Scientist: The target is FliW, a flagellar assembly factor from Paenibacillus, or possibly one domain of it. Its sequence is: MLSQFNGIQVSFQGSILGFDELDTFVMEAVEETPFAYLNSIENPELSFLVTPPFQWYKNYELQLSDLLKKRLNTERPEEILVLSIVTIRDPQQASTINLMAPLIINVSRRVGLQHVFHEQTAYKTNSPLFADDQGEGGEK

The binder is a nanobody that starts as: EVQLVESGGGLVQAGESLRLSCAASGSGLNIASMGWYRQPPGKQREGVAAISYFGGIDYAESVKGRFAISKANAKNTVYLQMNSLRPEDTAVYYCKVHANNRWYWGQGTQVTVSS

Here is the predicted structure of the unmutated complex.
Amino acid sequence: MLSQFNGIQVSFQGSILGFDELDTFVMEAVEETPFAYLNSIENPELSFLVTPPFQWYKNYELQLSDLLKKRLNTERPEEILVLSIVTIRDPQQASTINLMAPLIINVSRRVGLQHVFHEQTAYKTNSPLFADDQGEGGEK
Amino acid sequence: EVQLVESGGGLVQAGESLRLSCAASGSGLNIASMGWYRQPPGKQREGVAAISYFGGIDYAESVKGRFAISKANAKNTVYLQMNSLRPEDTAVYYCKVHANNRWYWGQGTQVTVSS
């Protein structure tokens, strides 16, 4: 799924929380899985593990507001890739996915940002990654 | 911090086998990937094999069918079984591990295959 984006460079312009000095990341897809690494060009040791949240939470919703479309320089939803940062834990089944602060990428324009849902949403920063029917739904 | 301990390199004749291992240690290890790279003499470092947290395995074309990567999660250890070794497999082999939002490299182990 993410293999078609392997090697793309994306400018986040300091929008990733806690890493405002980092701008550009290169995607390294993990073959035959829904995962990828976002590797920092500015700090090559730094790398986020990411996955599309829709693979794990079927009811996950993200509406592109006019403001969000403008920040992403996009008018078409097919240009948009949504990724969530994963935290691997020991034991591995305790791993989590950040549904509250997804990364939103315009793959055509190679720009992205980290979007944070408002606190009234039910989405959490530490939702279980391996929760079978445990849905983290947002309201439309 | 993460420490990587590599072992298993050496000198062998063509057609023989070697098994490399790399054990990761440190507090709070959150390992997303373990794998192997190699640097042949006078050439750039190249990927050999990797295994991800979720079982995804990737091999360089030049080693498919001869090399096998595996891991022991309880030991945070990755192995590379290298069968049917050829002189062109001669290289320094490096363990590479993604842990705690960072890539770590081992110090390398020499593998030399004589004809």

Where does it sit on FliW?

Colleague: Across several strands and their neighboring loops. The nanobody's CDR3 loop pairs with the target's backbone at Glu45 and Ser47, while CDR1 and CDR2 gather around the target's Ile88. Numbering runs sequentially along each chain, without an antibody scheme. The structures and every verdict on binding are computed, and none has been checked by experiment.

Scientist: What happens in the first step, asparagine 101 to valine in CDR3?

Colleague: It is predicted to weaken binding. Valine keeps the backbone hydrogen bond to the target's Ser47 and adds contact with its Phe48, so the contacts don't explain the loss. The starting design remains the baseline.

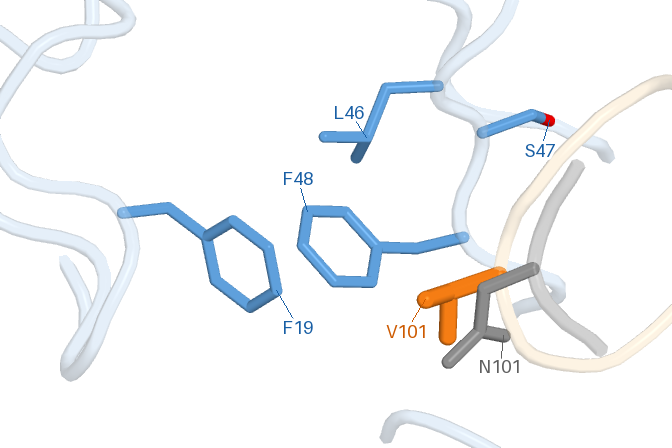
Asparagine 101 to valine, with the old side chain gray, the new one orange, and target residues including Ser47 and Phe48 blue. These views use one predicted model apiece and draw its polar contacts as dashes; the discussion ignores those that don't recur across predictions.

Scientist: And asparagine 101 to lysine?

Colleague: That is a large predicted loss. Asparagine pairs with the backbone of FliW's Ser47, but with lysine the nanobody cannot be placed reliably. A long, charged side chain may fit poorly here.

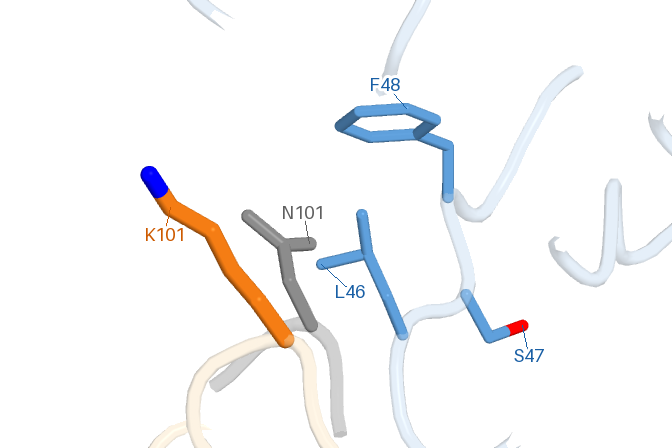
Asparagine 101 to lysine, overlaid on the earlier design's pose beside target Leu46, Ser47 and Phe48.

Scientist: Next door in CDR3, what about arginine 102 to isoleucine?

Colleague: It is computed to be unfavorable. The salt bridge to the target's Glu45 gives way to packing against Glu45 and Leu46, and the binder's His98 loses some contact with target Ser47. Nonpolar contact seems a poor substitute for the charge pair.

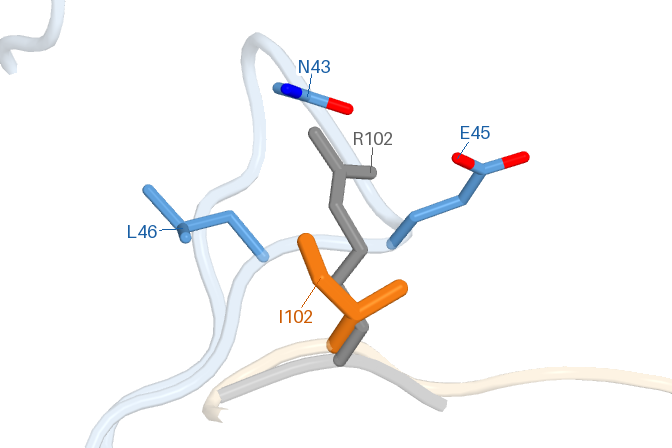
Arginine 102 to isoleucine, near target Asn43, Glu45 and Leu46.

Scientist: How does tryptophan 103 to arginine, also in CDR3, fare?

Colleague: It is predicted to be very harmful. Tryptophan lies against FliW's Tyr37 and Ser47 and hydrogen-bonds to its Asn39, Ser47 and Glu45 backbone. The variant has no dependable placement. Arginine can donate hydrogen bonds too, but probably cannot replace the broad, rigid ring.

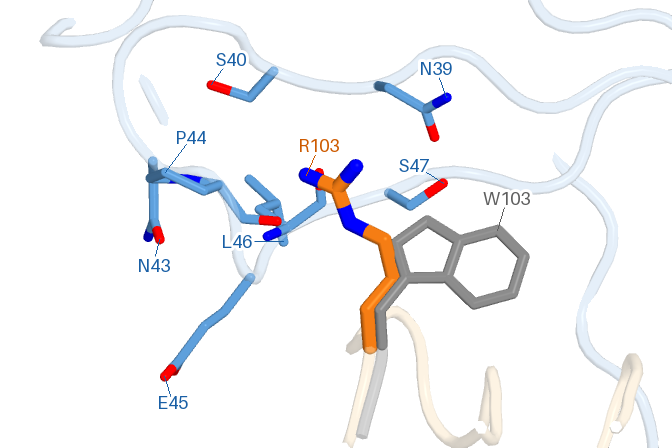
Tryptophan 103 to arginine, with target Asn39, Glu45 and Ser47.

Scientist: In CDR1, what does alanine 32 to glutamate do?

Colleague: It is predicted to weaken binding greatly. Alanine's backbone hydrogen-bonds to the target's Tyr37, whereas glutamate leaves the complex uncertain. With FliW's Leu49 and Ile88 nearby, the spot may be too tight and nonpolar for a carboxylate.

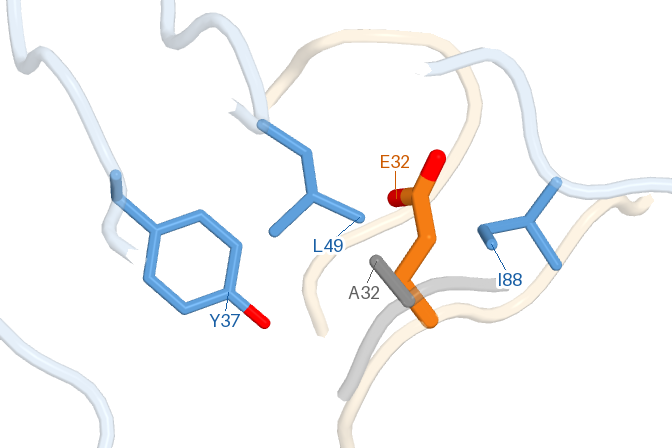
Alanine 32 to glutamate, among target Tyr37, Leu49 and Ile88.

Scientist: And asparagine 30 to valine in the same loop?

Colleague: It is far inferior by the score. Asparagine touches the target's Ile88 and hydrogen-bonds to its backbone. Valine's side chain cannot make that bond, which may be why no trustworthy arrangement emerges.

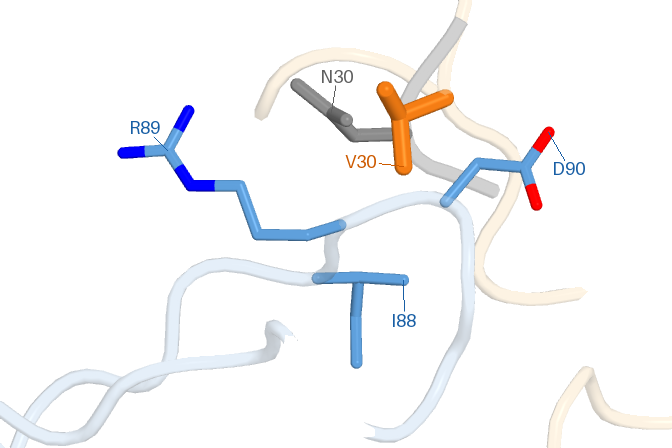
Asparagine 30 to valine, beside target Ile88, Arg89 and Asp90.

Scientist: In CDR2, what comes of tyrosine 53 to valine?

Colleague: A predicted gain, and it becomes the baseline. Tyrosine contacts FliW's Ile88, Gln92 and Phe130, with hydrogen bonds to Ser95 and the Gln92 backbone. Valine gives up Phe130 and Ser95, still touches Ile88 and Gln92, and bonds to Gln92 through its own backbone. Perhaps the ring's bulk costs more than its contacts return.

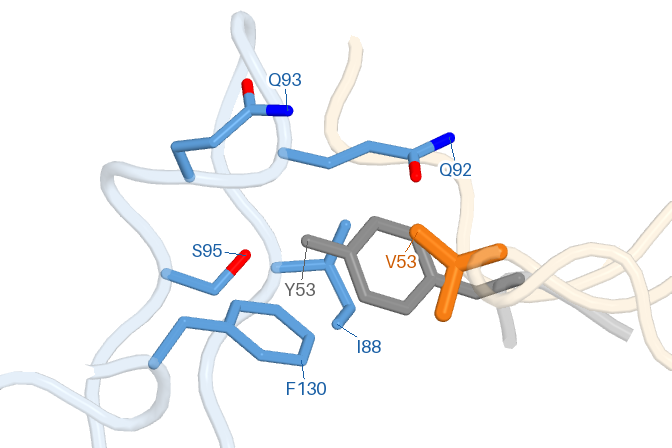
Tyrosine 53 to valine, with target Ile88, Gln92, Ser95 and Phe130.

Scientist: What about glycine 56 to histidine, further along CDR2?

Colleague: It is predicted to strengthen binding, and joins Val53 in the baseline. Glycine has no lasting contact with FliW. Histidine rests against the target's Glu31, Glu32 and Thr33 and hydrogen-bonds to the Glu31 backbone, so its polar ring appears to suit this acidic loop.

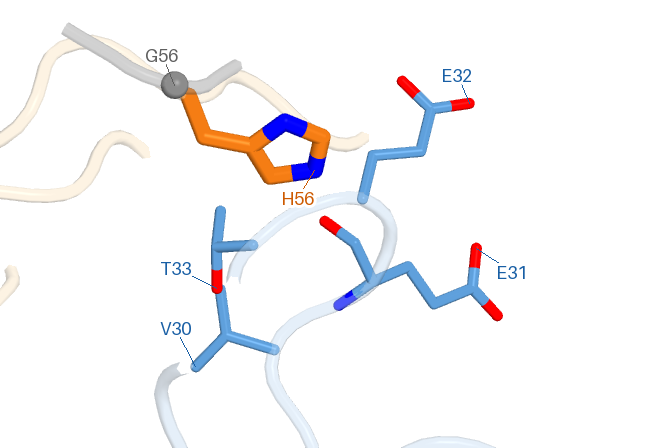
Glycine 56 to histidine, alongside target Glu31, Glu32 and Thr33.

Scientist: Back in CDR1, how is serine 33 to glutamate?

Colleague: It is predicted to be harmless, but no improvement, so serine stays. Serine only grazes the target's Tyr37, while glutamate packs and hydrogen-bonds there. The cost of drawing a charge out of water may cancel that benefit.

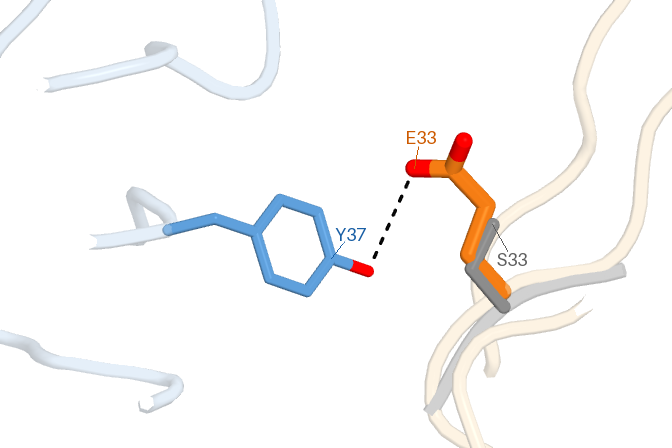
Serine 33 to glutamate, next to target Tyr37.

Scientist: What does asparagine 101 to tyrosine do in CDR3?

Colleague: It is inferior to the baseline by the score. By now asparagine touches FliW's Phe48 as well as pairing with Ser47. Tyrosine retains both and adds packing and a hydrogen bond to the target's Thr87, so these contacts leave the loss unexplained.

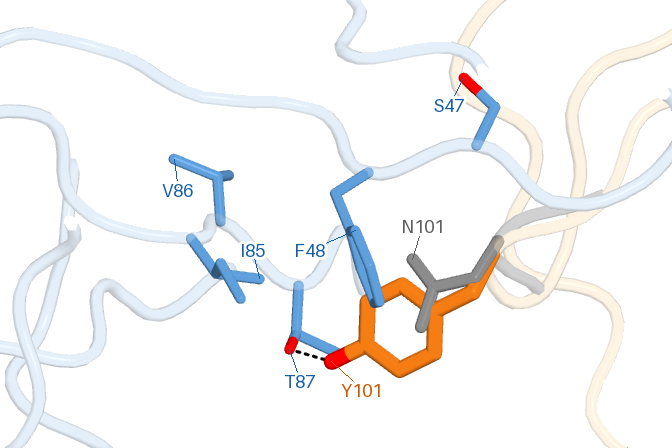
Asparagine 101 to tyrosine, near target Ser47, Phe48 and Thr87.

Scientist: And histidine 56 to isoleucine in CDR2?

Colleague: That mutation is predicted to be harmful. Isoleucine keeps only the target's Thr33, losing Glu31 and Glu32, and the binder's Val53 shifts from target Ile88 and Gln92 to Phe35 and Leu49. Histidine's hydrogen bond, which neither glycine nor isoleucine makes, probably matters.

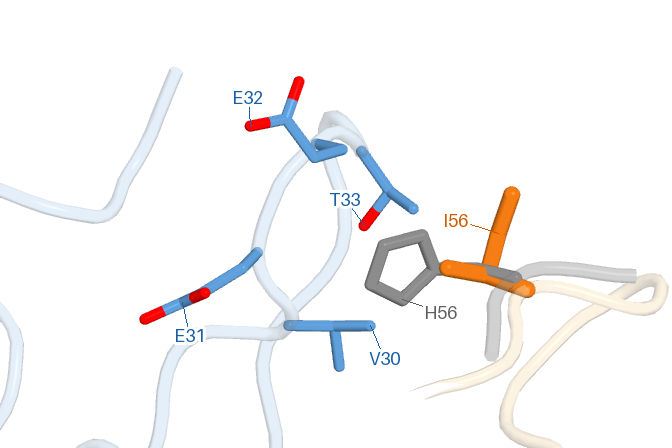
Histidine 56 to isoleucine, with target Val30 through Thr33.

Scientist: How about asparagine 101 to glycine in CDR3?

Colleague: It is computed to be strongly unfavorable. The backbone bond to FliW's Ser47 survives, but the contact with Phe48 goes. That cannot be the whole story, since valine and tyrosine touch Phe48 and also fall short. Asparagine may support a loop shape that the replacements do not.

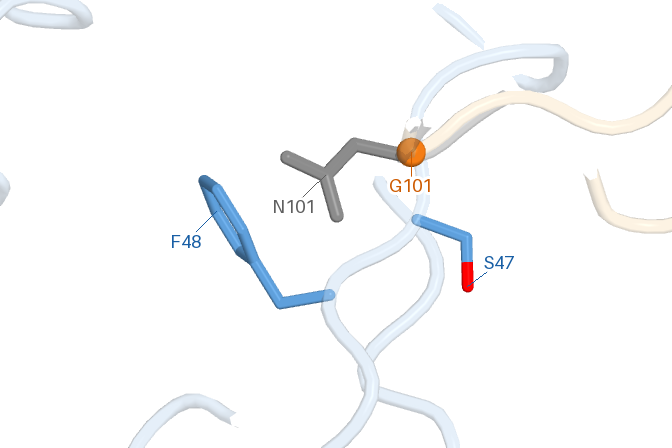
Asparagine 101 to glycine, beside target Ser47 and Phe48.

Scientist: What follows from valine 53 to glycine in CDR2?

Colleague: A large predicted gain, so Gly53 enters the baseline with His56. Valine's packing against the target's Ile88 and Gln92 disappears, and glycine's backbone hydrogen-bonds to Gln92. Nearby, the binder's Ala32 picks up Ile88, its Asn30 moves from Ile88 to Thr87, and its Phe54 trades target Leu129 and Phe130 for Val30. Each reduction in size at position 53 has helped, suggesting that the loops settle better with that space cleared.

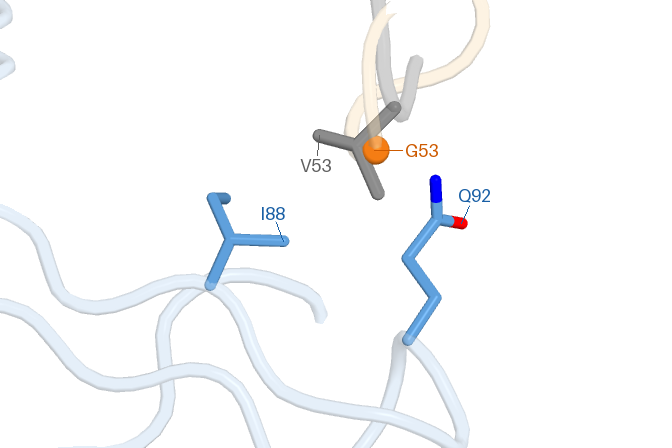
Valine 53 to glycine, near target Ile88 and Gln92.

Scientist: And aspartate 58 to serine, also in CDR2?

Colleague: It is computed to be neutral and is not kept. Aspartate just brushes the target's Val30 and serine makes no consistent contact, so this position seems peripheral.

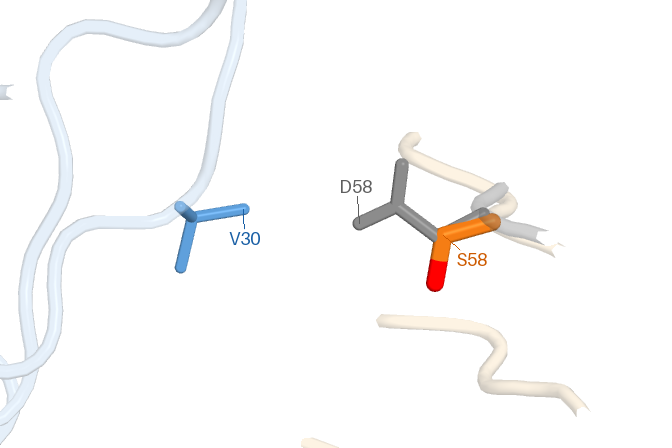
Aspartate 58 to serine, with target Val30.

Scientist: In CDR1, what about isoleucine 31 to leucine?

Colleague: Predicted binding is about unchanged, and isoleucine stays. Either side chain hardly reaches FliW's Ile88. The binder's Ala32 loses its contact with Ile88 at no evident cost.

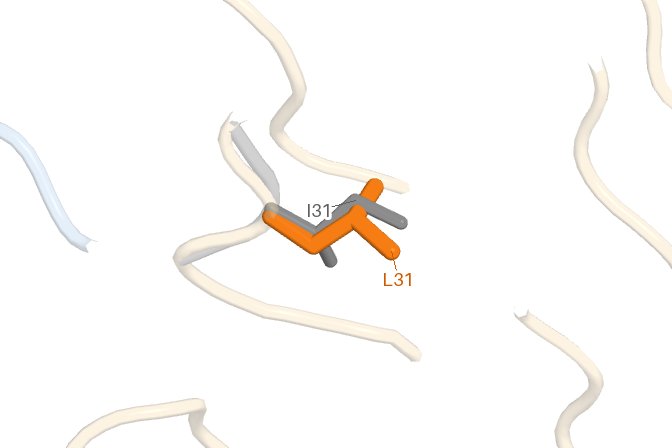
Isoleucine 31 to leucine in the binder.

Scientist: Isoleucine 31 to alanine?

Colleague: That step is a predicted loss, although alanine sits against the target's Ile88, Arg89 and Asp90, where isoleucine only skims Ile88. The larger side chain may serve mainly to support CDR1's own shape.

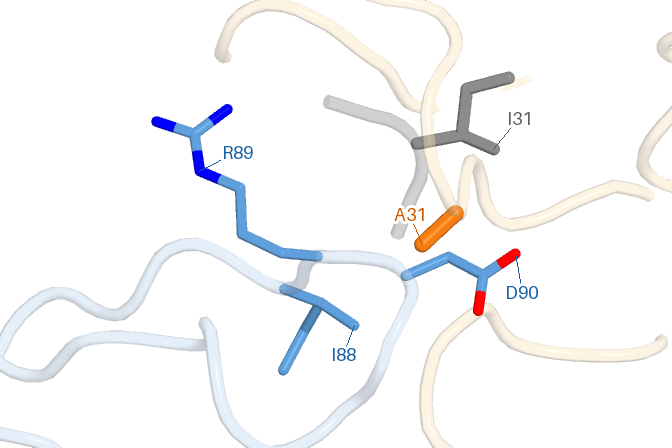
Isoleucine 31 to alanine, alongside target Ile88, Arg89 and Asp90.

Scientist: And isoleucine 31 to valine?

Colleague: It is level with the baseline by the score and is not adopted. Like isoleucine, valine scarcely meets the target's Ile88. This fits a structural role that a branched, nonpolar side chain can fill and alanine cannot.

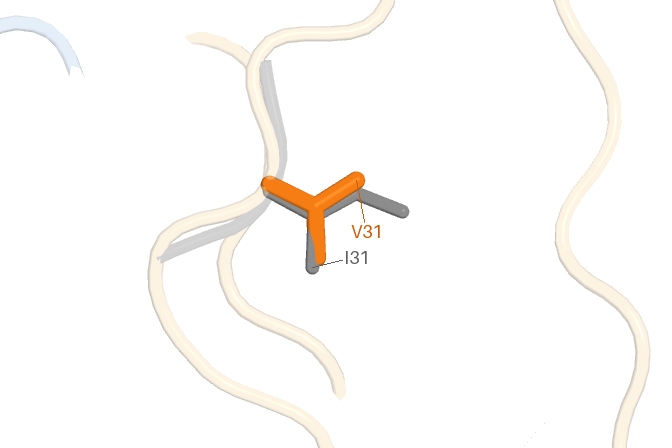
Isoleucine 31 to valine in the binder.

Scientist: What does phenylalanine 54 to leucine do in CDR2?

Colleague: It is predicted to weaken binding. Phenylalanine spans FliW's Val30, Thr33, Phe35, Leu49 and Ile88. Leucine keeps Phe35 and Ile88 but exchanges the rest for Gln92 and Phe130. The binder's Gly53 also loses its bond to Gln92, while its Ala32 and His56 lose touch with target Ile88 and Val30, respectively. The aromatic ring probably fills this patch better and holds its neighbors in place.

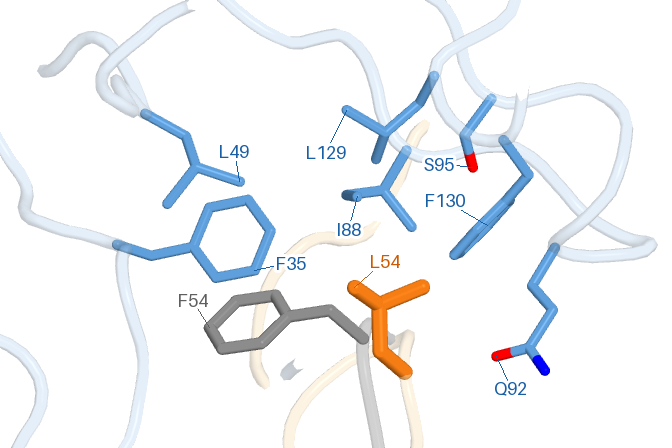
Phenylalanine 54 to leucine, among target Phe35, Leu49, Ile88, Gln92 and Phe130.

Scientist: Which design comes out best overall?

Colleague: The one carrying tyrosine 53 to glycine and glycine 56 to histidine. It is far superior to the start by the score, and its interface is predicted with confidence. Its sequence is: EVQLVESGGGLVQAGESLRLSCAASGSGLNIASMGWYRQPPGKQREGVAAISGFGHIDYAESVKGRFAISKANAKNTVYLQMNSLRPEDTAVYYCKVHANNRWYWGQGTQVTVSS

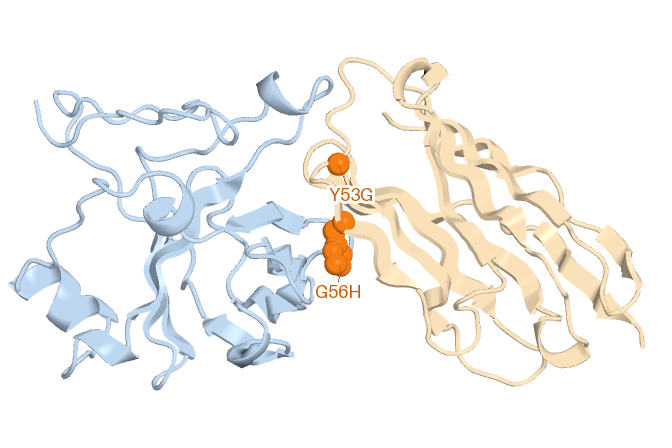
The final complex, with the target pale blue, the binder pale orange, and side chains that differ from the start as orange spheres.

Scientist: So what does FliW want from a binder?

Colleague: In CDR3, the predictions favor backbone pairing with the target's Glu45 and Ser47. The binder's Trp103 and His98 supply hydrogen-bonding rings against target Tyr37 and Ser47, its Arg102 offers a positive charge to Glu45, and asparagine is preferred at 101 over every replacement tried.

In CDR2, they favor glycine at 53, an aromatic ring at 54 for the hydrophobic patch around FliW's Phe35, and a polar ring at 56 that bonds to the target's Glu31 backbone. In CDR1, they favor asparagine at 30, a branched nonpolar residue at 31 and a small one at 32, while binder positions 33 and 58 tolerate the mutations tried.

They argue against bulk at 53, glutamate at 32, lysine or glycine at 101, arginine at 103, and aliphatic replacements at 30, 54, 56 or 102. Extra contacts alone do not reliably improve predicted binding.